Substitutions in a minibinder against PTS ascorbate transporter subunit IIB

The target was PTS ascorbate transporter subunit IIB.

Target sequence: MNKLNILFVCGAGLGSSFAAQMSTEDVLNKLGVEAKLDHVDISSAVSMKPDIIITAENFRSQFEKFSLDSSTDIIYLRNIVSKPEIEEKITPVLTAKGVM

Starting binder sequence: SDGNIPKMSVAQLEKKISQLLLDFGNYLYADDEKRARRTYNRLRRYLKQMIKVSDEPQFYRRLYDRANASFAALLKKLAQ

In silico complex, binder last:
Amino acid sequence: MNKLNILFVCGAGLGSSFAAQMSTEDVLNKLGVEAKLDHVDISSAVSMKPDIIITAENFRSQFEKFSLDSSTDIIYLRNIVSKPEIEEKITPVLTAKGVM
Amino acid sequence: SDGNIPKMSVAQLEKKISQLLLDFGNYLYADDEKRARRTYNRLRRYLKQMIKVSDEPQFYRRLYDRANASFAALLKKLAQ
């Protein structure tokens, strides 16, 4: 019964992480999936071992410097306000985690 | 370029806003006032157009308000 923990990481966190979080909230509502959403810096996201990290493609090289926990999935978005892209990429992850 | 904002489709505006939001966040993090200001001014123009033409104007209004607050916070930080 625990909600999935999803962390958004886009550097400074305010403008771009908020946009990705708002877009993802709408997608999760459409899919009927509950989750805890928050935004943090890169090192915090790695150490907190969330179920899902959502970030932008341009941060891939920064994330690749870390070893992610085997239970953490990472999603890289090309367009952080694209709900169709978010739905396409998050659906197989949610299915694999058994919440869909 | 920004020269044809009124003629841009919602899809074109969306892609540009995504790019500008990411750049803006990076320049805010780096405390780069000059680049953050230029990106902020561009971002405001695209967001204002999306508020007019999008079927989700409140979503883009919230982004607009957050961008304003973020840039103001940078200026306060740099003035100290």

All structures and binding outcomes described here were predicted by computation, not measured.

The model suggested that L63G left affinity far lower than that of the starting design, which served as the template. Leu63, in the binder's third helix, had rested against target Ala19, whereas the glycine variant could not be placed reliably on the target. Glycine removes a nonpolar side chain and tends to loosen helices, and either effect may have contributed.

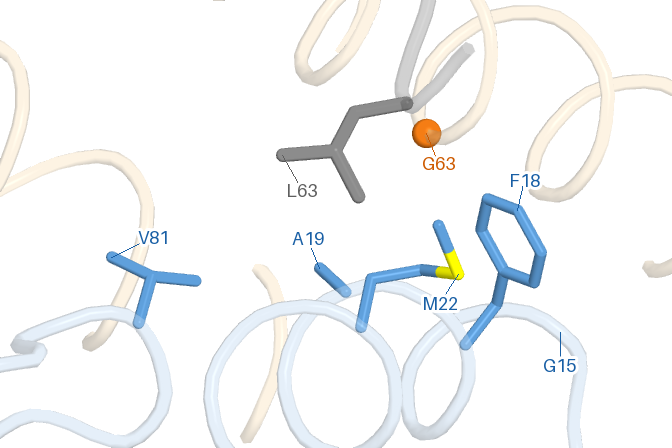
L63G is shown near target Phe18, Ala19 and Met22, with the old side chain gray, the new residue orange and target residues blue. Throughout, dashed lines are the polar contacts of just the one model drawn; the text follows the consensus of the predictions, so the two can differ.

R62Y was predicted to make the binder hold the target much more weakly. Arg62, also in the third helix, had lain against target Phe18 and Met22. With tyrosine, no dependable binding arrangement emerged, perhaps because a rigid ring could not follow the surface as a flexible arginine did.

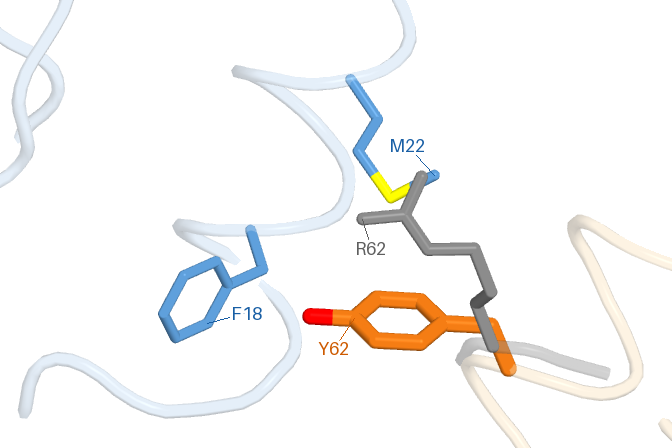
R62Y is shown beside target Phe18 and Met22.

With R62M, predicted affinity fell. Methionine kept the contact with target Met22 but lost that with Phe18. Flexibility alone thus seemed insufficient, and the position probably benefited from arginine's reach or charge as well.

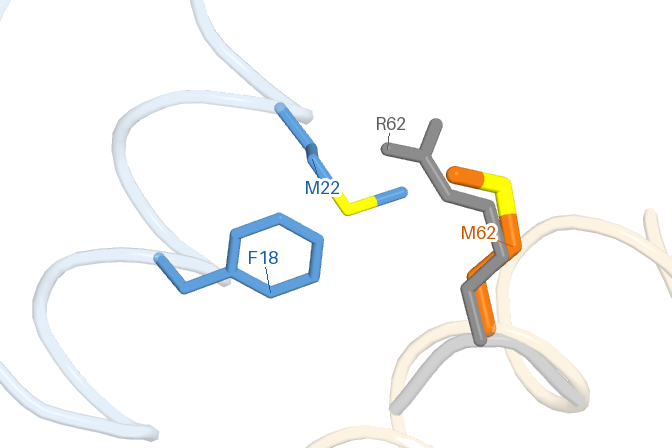
R62M is shown beside target Phe18 and Met22.

The model suggested that K15S+S18V, in the binder's first helix, lowered affinity. Lys15 had only grazed target Asn79, and its replacement made no lasting contact. Binder Ser18 had sat against Asn79 and hydrogen-bonded to the backbone of target Ile80, whereas valine, lacking a hydroxyl, merely brushed that loop. Binder Leu21 also lost target Ile80, and binder Leu22 lost target Ala56. The missing hydrogen bond was a plausible cause, although the substitutions were not tested separately.

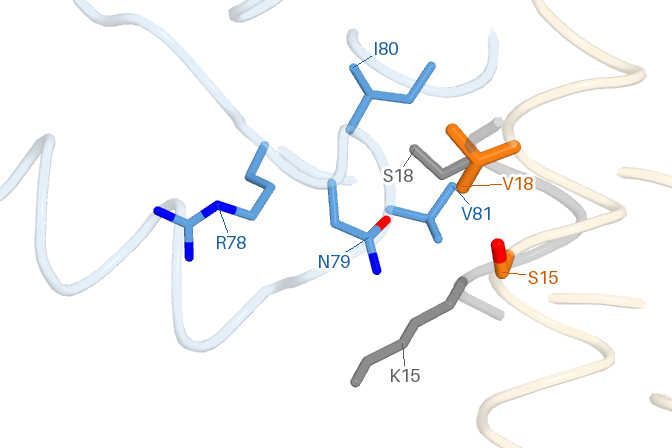
K15S+S18V is shown with target Arg78, Asn79, Ile80 and Val81.

L22V was predicted to make little difference to binding and was not carried forward. Binder Leu22 had touched target Cys10, Ala56 and Ile80, while valine met target Phe59 instead. Binder Tyr29 gained target Gly13, and binder Leu21 lost target Ser16. A smaller nonpolar residue apparently found comparable packing in this hydrophobic patch.

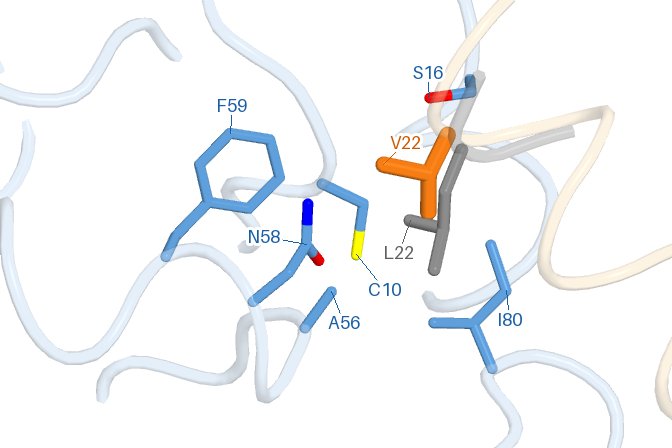
L22V is shown among target Cys10, Ala56, Phe59 and Ile80.

With L22K, computed affinity dropped. Of leucine's partners, lysine retained only target Ala56. Binder Leu21 gained a backbone hydrogen bond to target Ser16 and contacts with Phe18 and Ala19, but these presumably did not repay the cost of placing a charge among nonpolar groups.

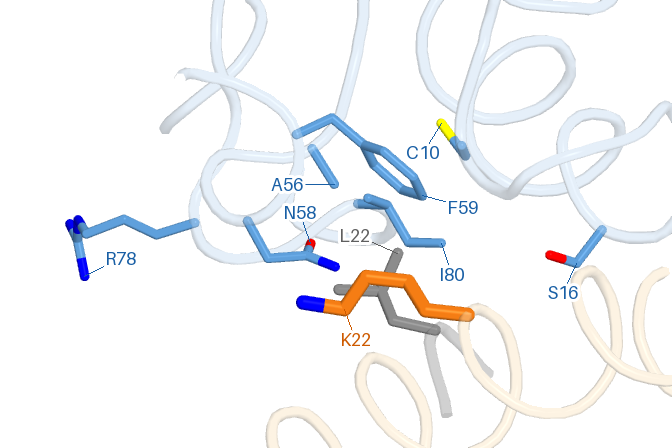
L22K is shown among target Cys10, Ala56, Arg78 and Ile80.

The model suggested that K48E raised affinity, and this variant became the template. Neither lysine nor glutamate at this position in the binder's second helix made sustained contact with the target. Elsewhere, binder Asn26 gained a hydrogen bond to the backbone of target Ala12, binder Tyr29 reached target Gly13, and binder Leu21 lost target Ser16. The charge reversal may have acted indirectly, but the contacts did not reveal how.

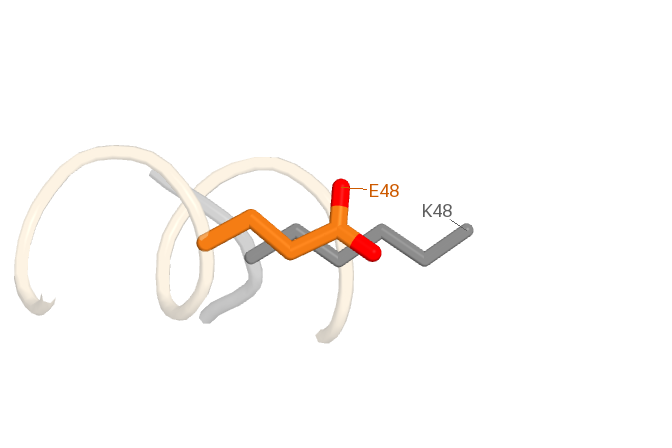
K48E is shown with no target residue near enough to draw.

L21V was predicted to make binding much weaker. In the new template, Leu21 of the first helix lay against target Phe18 and Ile80. Valine kept Ile80 but exchanged Phe18 for Ser16, and binder Leu63 lost target Met22. The shorter, beta-branched side chain probably could not span this nonpolar surface.

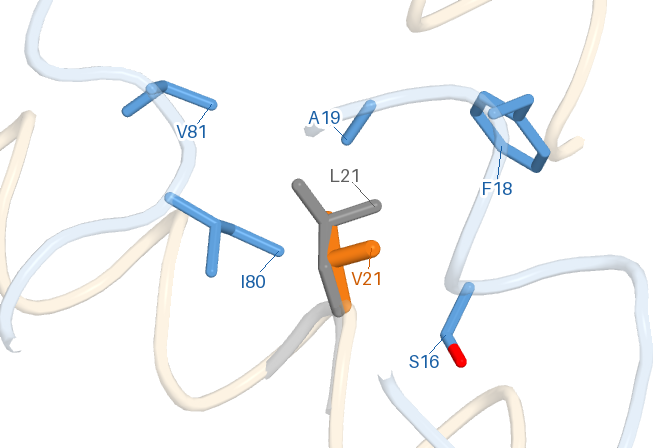
L21V is shown with target Ser16, Phe18 and Ile80.

With L21F+L74F, predicted affinity rose, and both substitutions joined K48E in the template. Binder Phe21 gave up target Ile80 but kept Phe18, added Ala19 and formed a backbone hydrogen bond to Ser16. Binder Ile17 also came against target Val81. Position 74, in the third helix, had no persistent target contact before or after. Fuller packing by the ring at position 21 was a reasonable explanation, but neither substitution was tried alone.

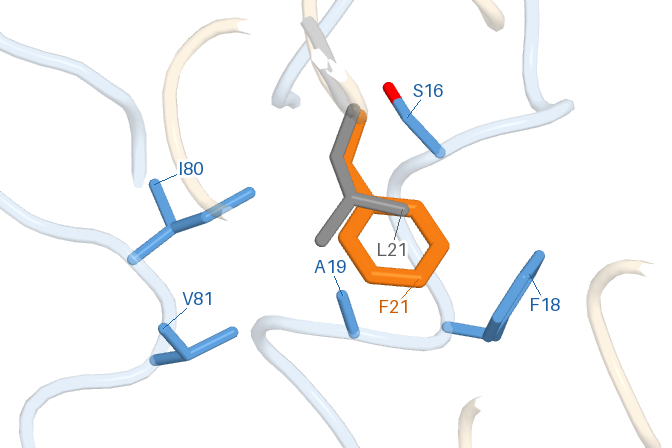
L21F is shown with target Ser16, Phe18, Ala19 and Ile80.

S18D was predicted to weaken binding greatly. Aspartate preserved serine's contact with target Asn79 and its hydrogen bond to the Ile80 backbone. Nearby, however, binder Glu14 traded its hydrogen bond to Asn79 for one involving backbone and lost target Val81 and Ser82, while binder Phe21 gained packing against target Ser16. A larger, charged residue may have disturbed how the helix sat along the loop, so the hydrogen bond alone seemed not to be enough.

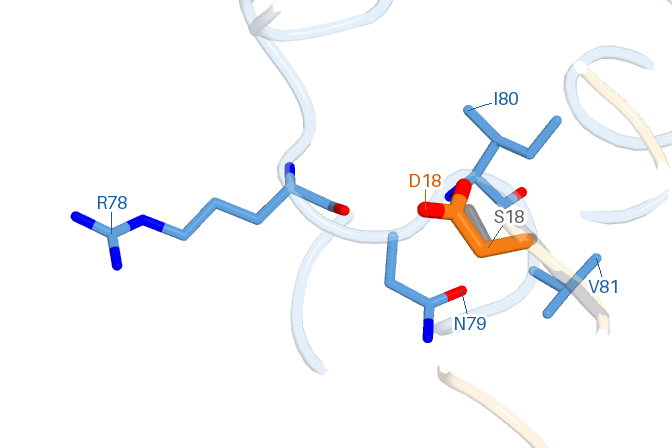
S18D is shown beside target Asn79, Ile80 and Val81.

With K15R, modelled affinity stayed about where it was, and the template kept lysine. Either side chain only skimmed target Asn79, and binder Phe21 gained packing against target Ser16. The result was consistent with a conservative exchange at the edge of the interface.

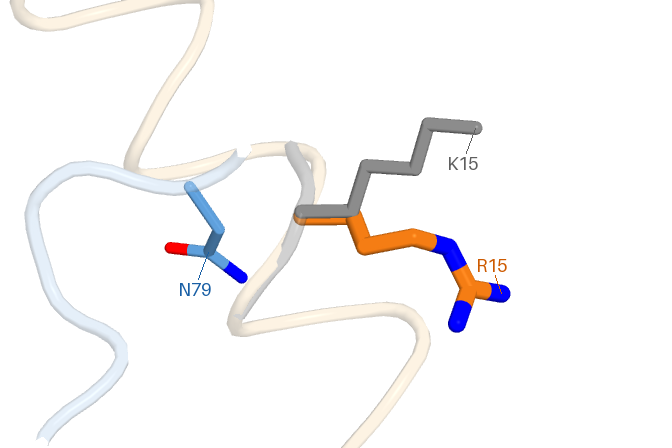
K15R is shown near target Asn79.

The model suggested that E14S left affinity higher than before, and the substitution entered the template. Glu14, in the first helix, had hydrogen-bonded to target Asn79 and leaned on Val81 and Ser82. Serine kept only the hydrogen bond, while binder Arg66 gained contact with target Met22. A compact, neutral partner for Asn79 may have let the binder settle more favorably.

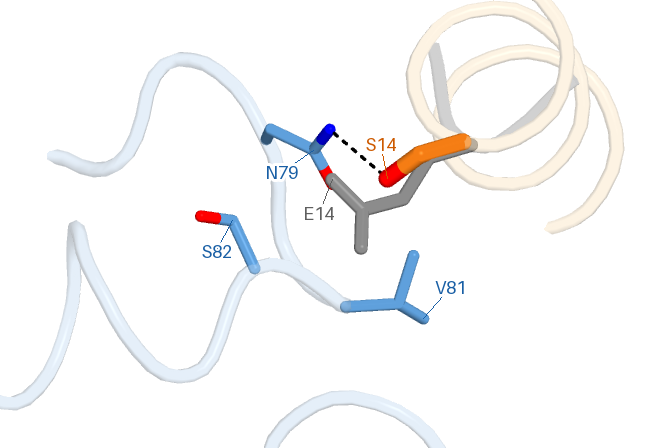
E14S is shown with target Asn79, Val81 and Ser82.

F21L+F59E was predicted to make the binder grip the target far less well. Binder Phe21 had contacted target Phe18, Ala19 and Val81 and made a backbone hydrogen bond to Ser16, whereas leucine simply touched Ser16 and Ile80. In the third helix, binder Phe59 had lain against target Ser23 and Lys83. Glutamate there met Met22 instead and brought its negative charge close to target Asp26. The template's salt bridge from binder Arg62 to Asp26 disappeared, as did the contact of binder Ile17 with Val81. Poorer packing and repulsion could both have contributed, in unknown shares.

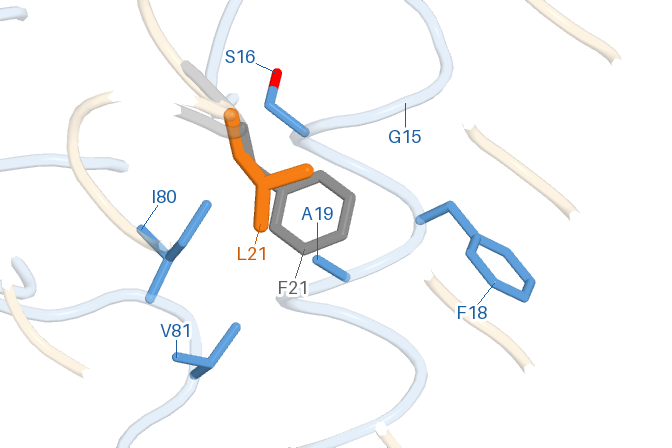
F21L is shown with target Ser16, Phe18, Ala19, Ile80 and Val81.

With L63P, expected affinity fell steeply. Binder Leu63 had nestled against target Ala19, Met22 and Val81, of which proline reached only Met22. Like glycine, proline offers less nonpolar surface than leucine and suits a helix poorly, so both results pointed to a need for bulk, a regular helix or both.

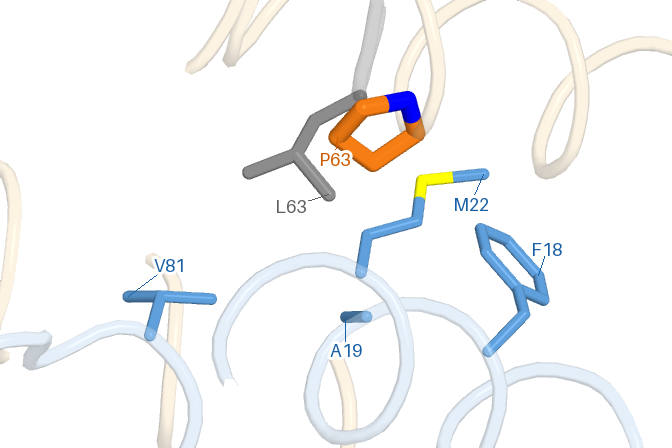
L63P is shown with target Ala19, Met22 and Val81.

The model suggested that L22S reduced affinity. Leucine's packing against target Cys10, Ala56 and Ile80 gave way to glancing contacts with target Cys10, Ser16, Asn58 and Phe59. Since valine had been tolerated and lysine had not, nonpolar character seemed to matter more here than exact size.

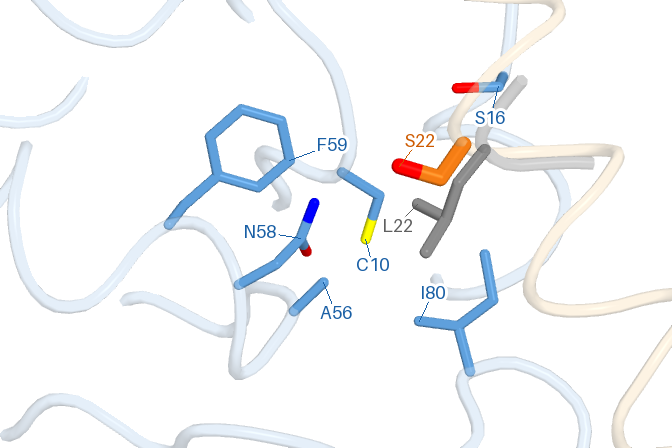
L22S is shown among target Cys10, Ala56, Asn58, Phe59 and Ile80.

S14N+S18V was predicted to make binding far weaker. Binder Ser14 and Ser18 had hydrogen-bonded to target Asn79 and the Ile80 backbone, respectively, but the variant's position on the target was too uncertain to assign new contacts. Both variants containing S18V fared poorly, which suggested a role for the hydroxyl, although harm from S14N could not be excluded.

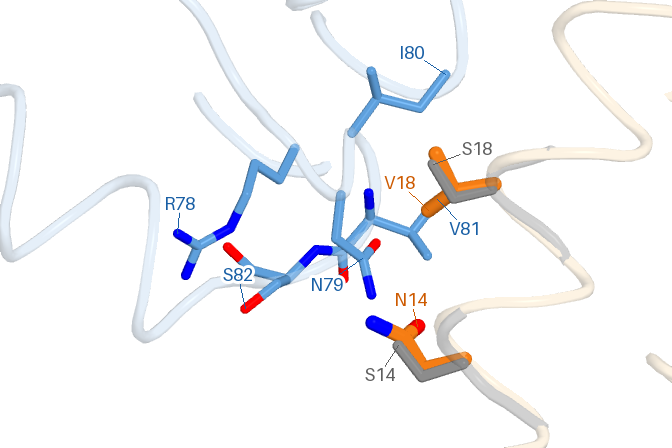
S14N+S18V is shown laid onto the template's pose, beside target Asn79, Ile80, Val81 and Ser82.

The best design overall carried E14S+L21F+K48E+L74F. It was predicted to bind far better than the starting design, and its interface was modelled with confidence.

Final binder sequence: SDGNIPKMSVAQLSKKISQLFLDFGNYLYADDEKRARRTYNRLRRYLEQMIKVSDEPQFYRRLYDRANASFAAFLKKLAQ

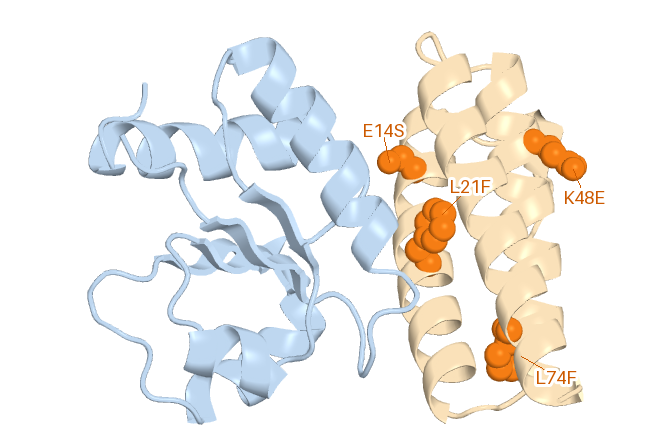
The whole final complex is shown with the target pale blue, the binder pale orange and the side chains that differ from the start as orange spheres.

The predictions favored a binder that covered the target's nonpolar surface with its first and third helices. Phenylalanine at binder position 21, introduced together with Phe74, and leucine at 63 suited the region around target Phe18, Ala19, Met22 and Val81. Binder position 22 called for a nonpolar residue, leucine or valine, at the patch formed by target Cys10, Ala56, Phe59 and Ile80. Small, neutral serines were preferred at binder positions 14 and 18, where they hydrogen-bonded to target Asn79 and the Ile80 backbone.

Around this core, the predictions favored arginine at binder position 62, which in the final complex lay against target Met22 and paired with Asp26, and glutamate at 48, away from the target. Binder Ile17, Asn26, Tyr29, Glu56 and Arg66 also made contacts but were never varied. The predictions argued against glycine or proline at 63, tyrosine or methionine at 62, valine at 21, lysine or serine at 22, and aspartate at 18. On the weaker evidence of paired substitutions, they also disfavored valine at 18 and replacing binder Phe59 with a negative charge next to target Asp26.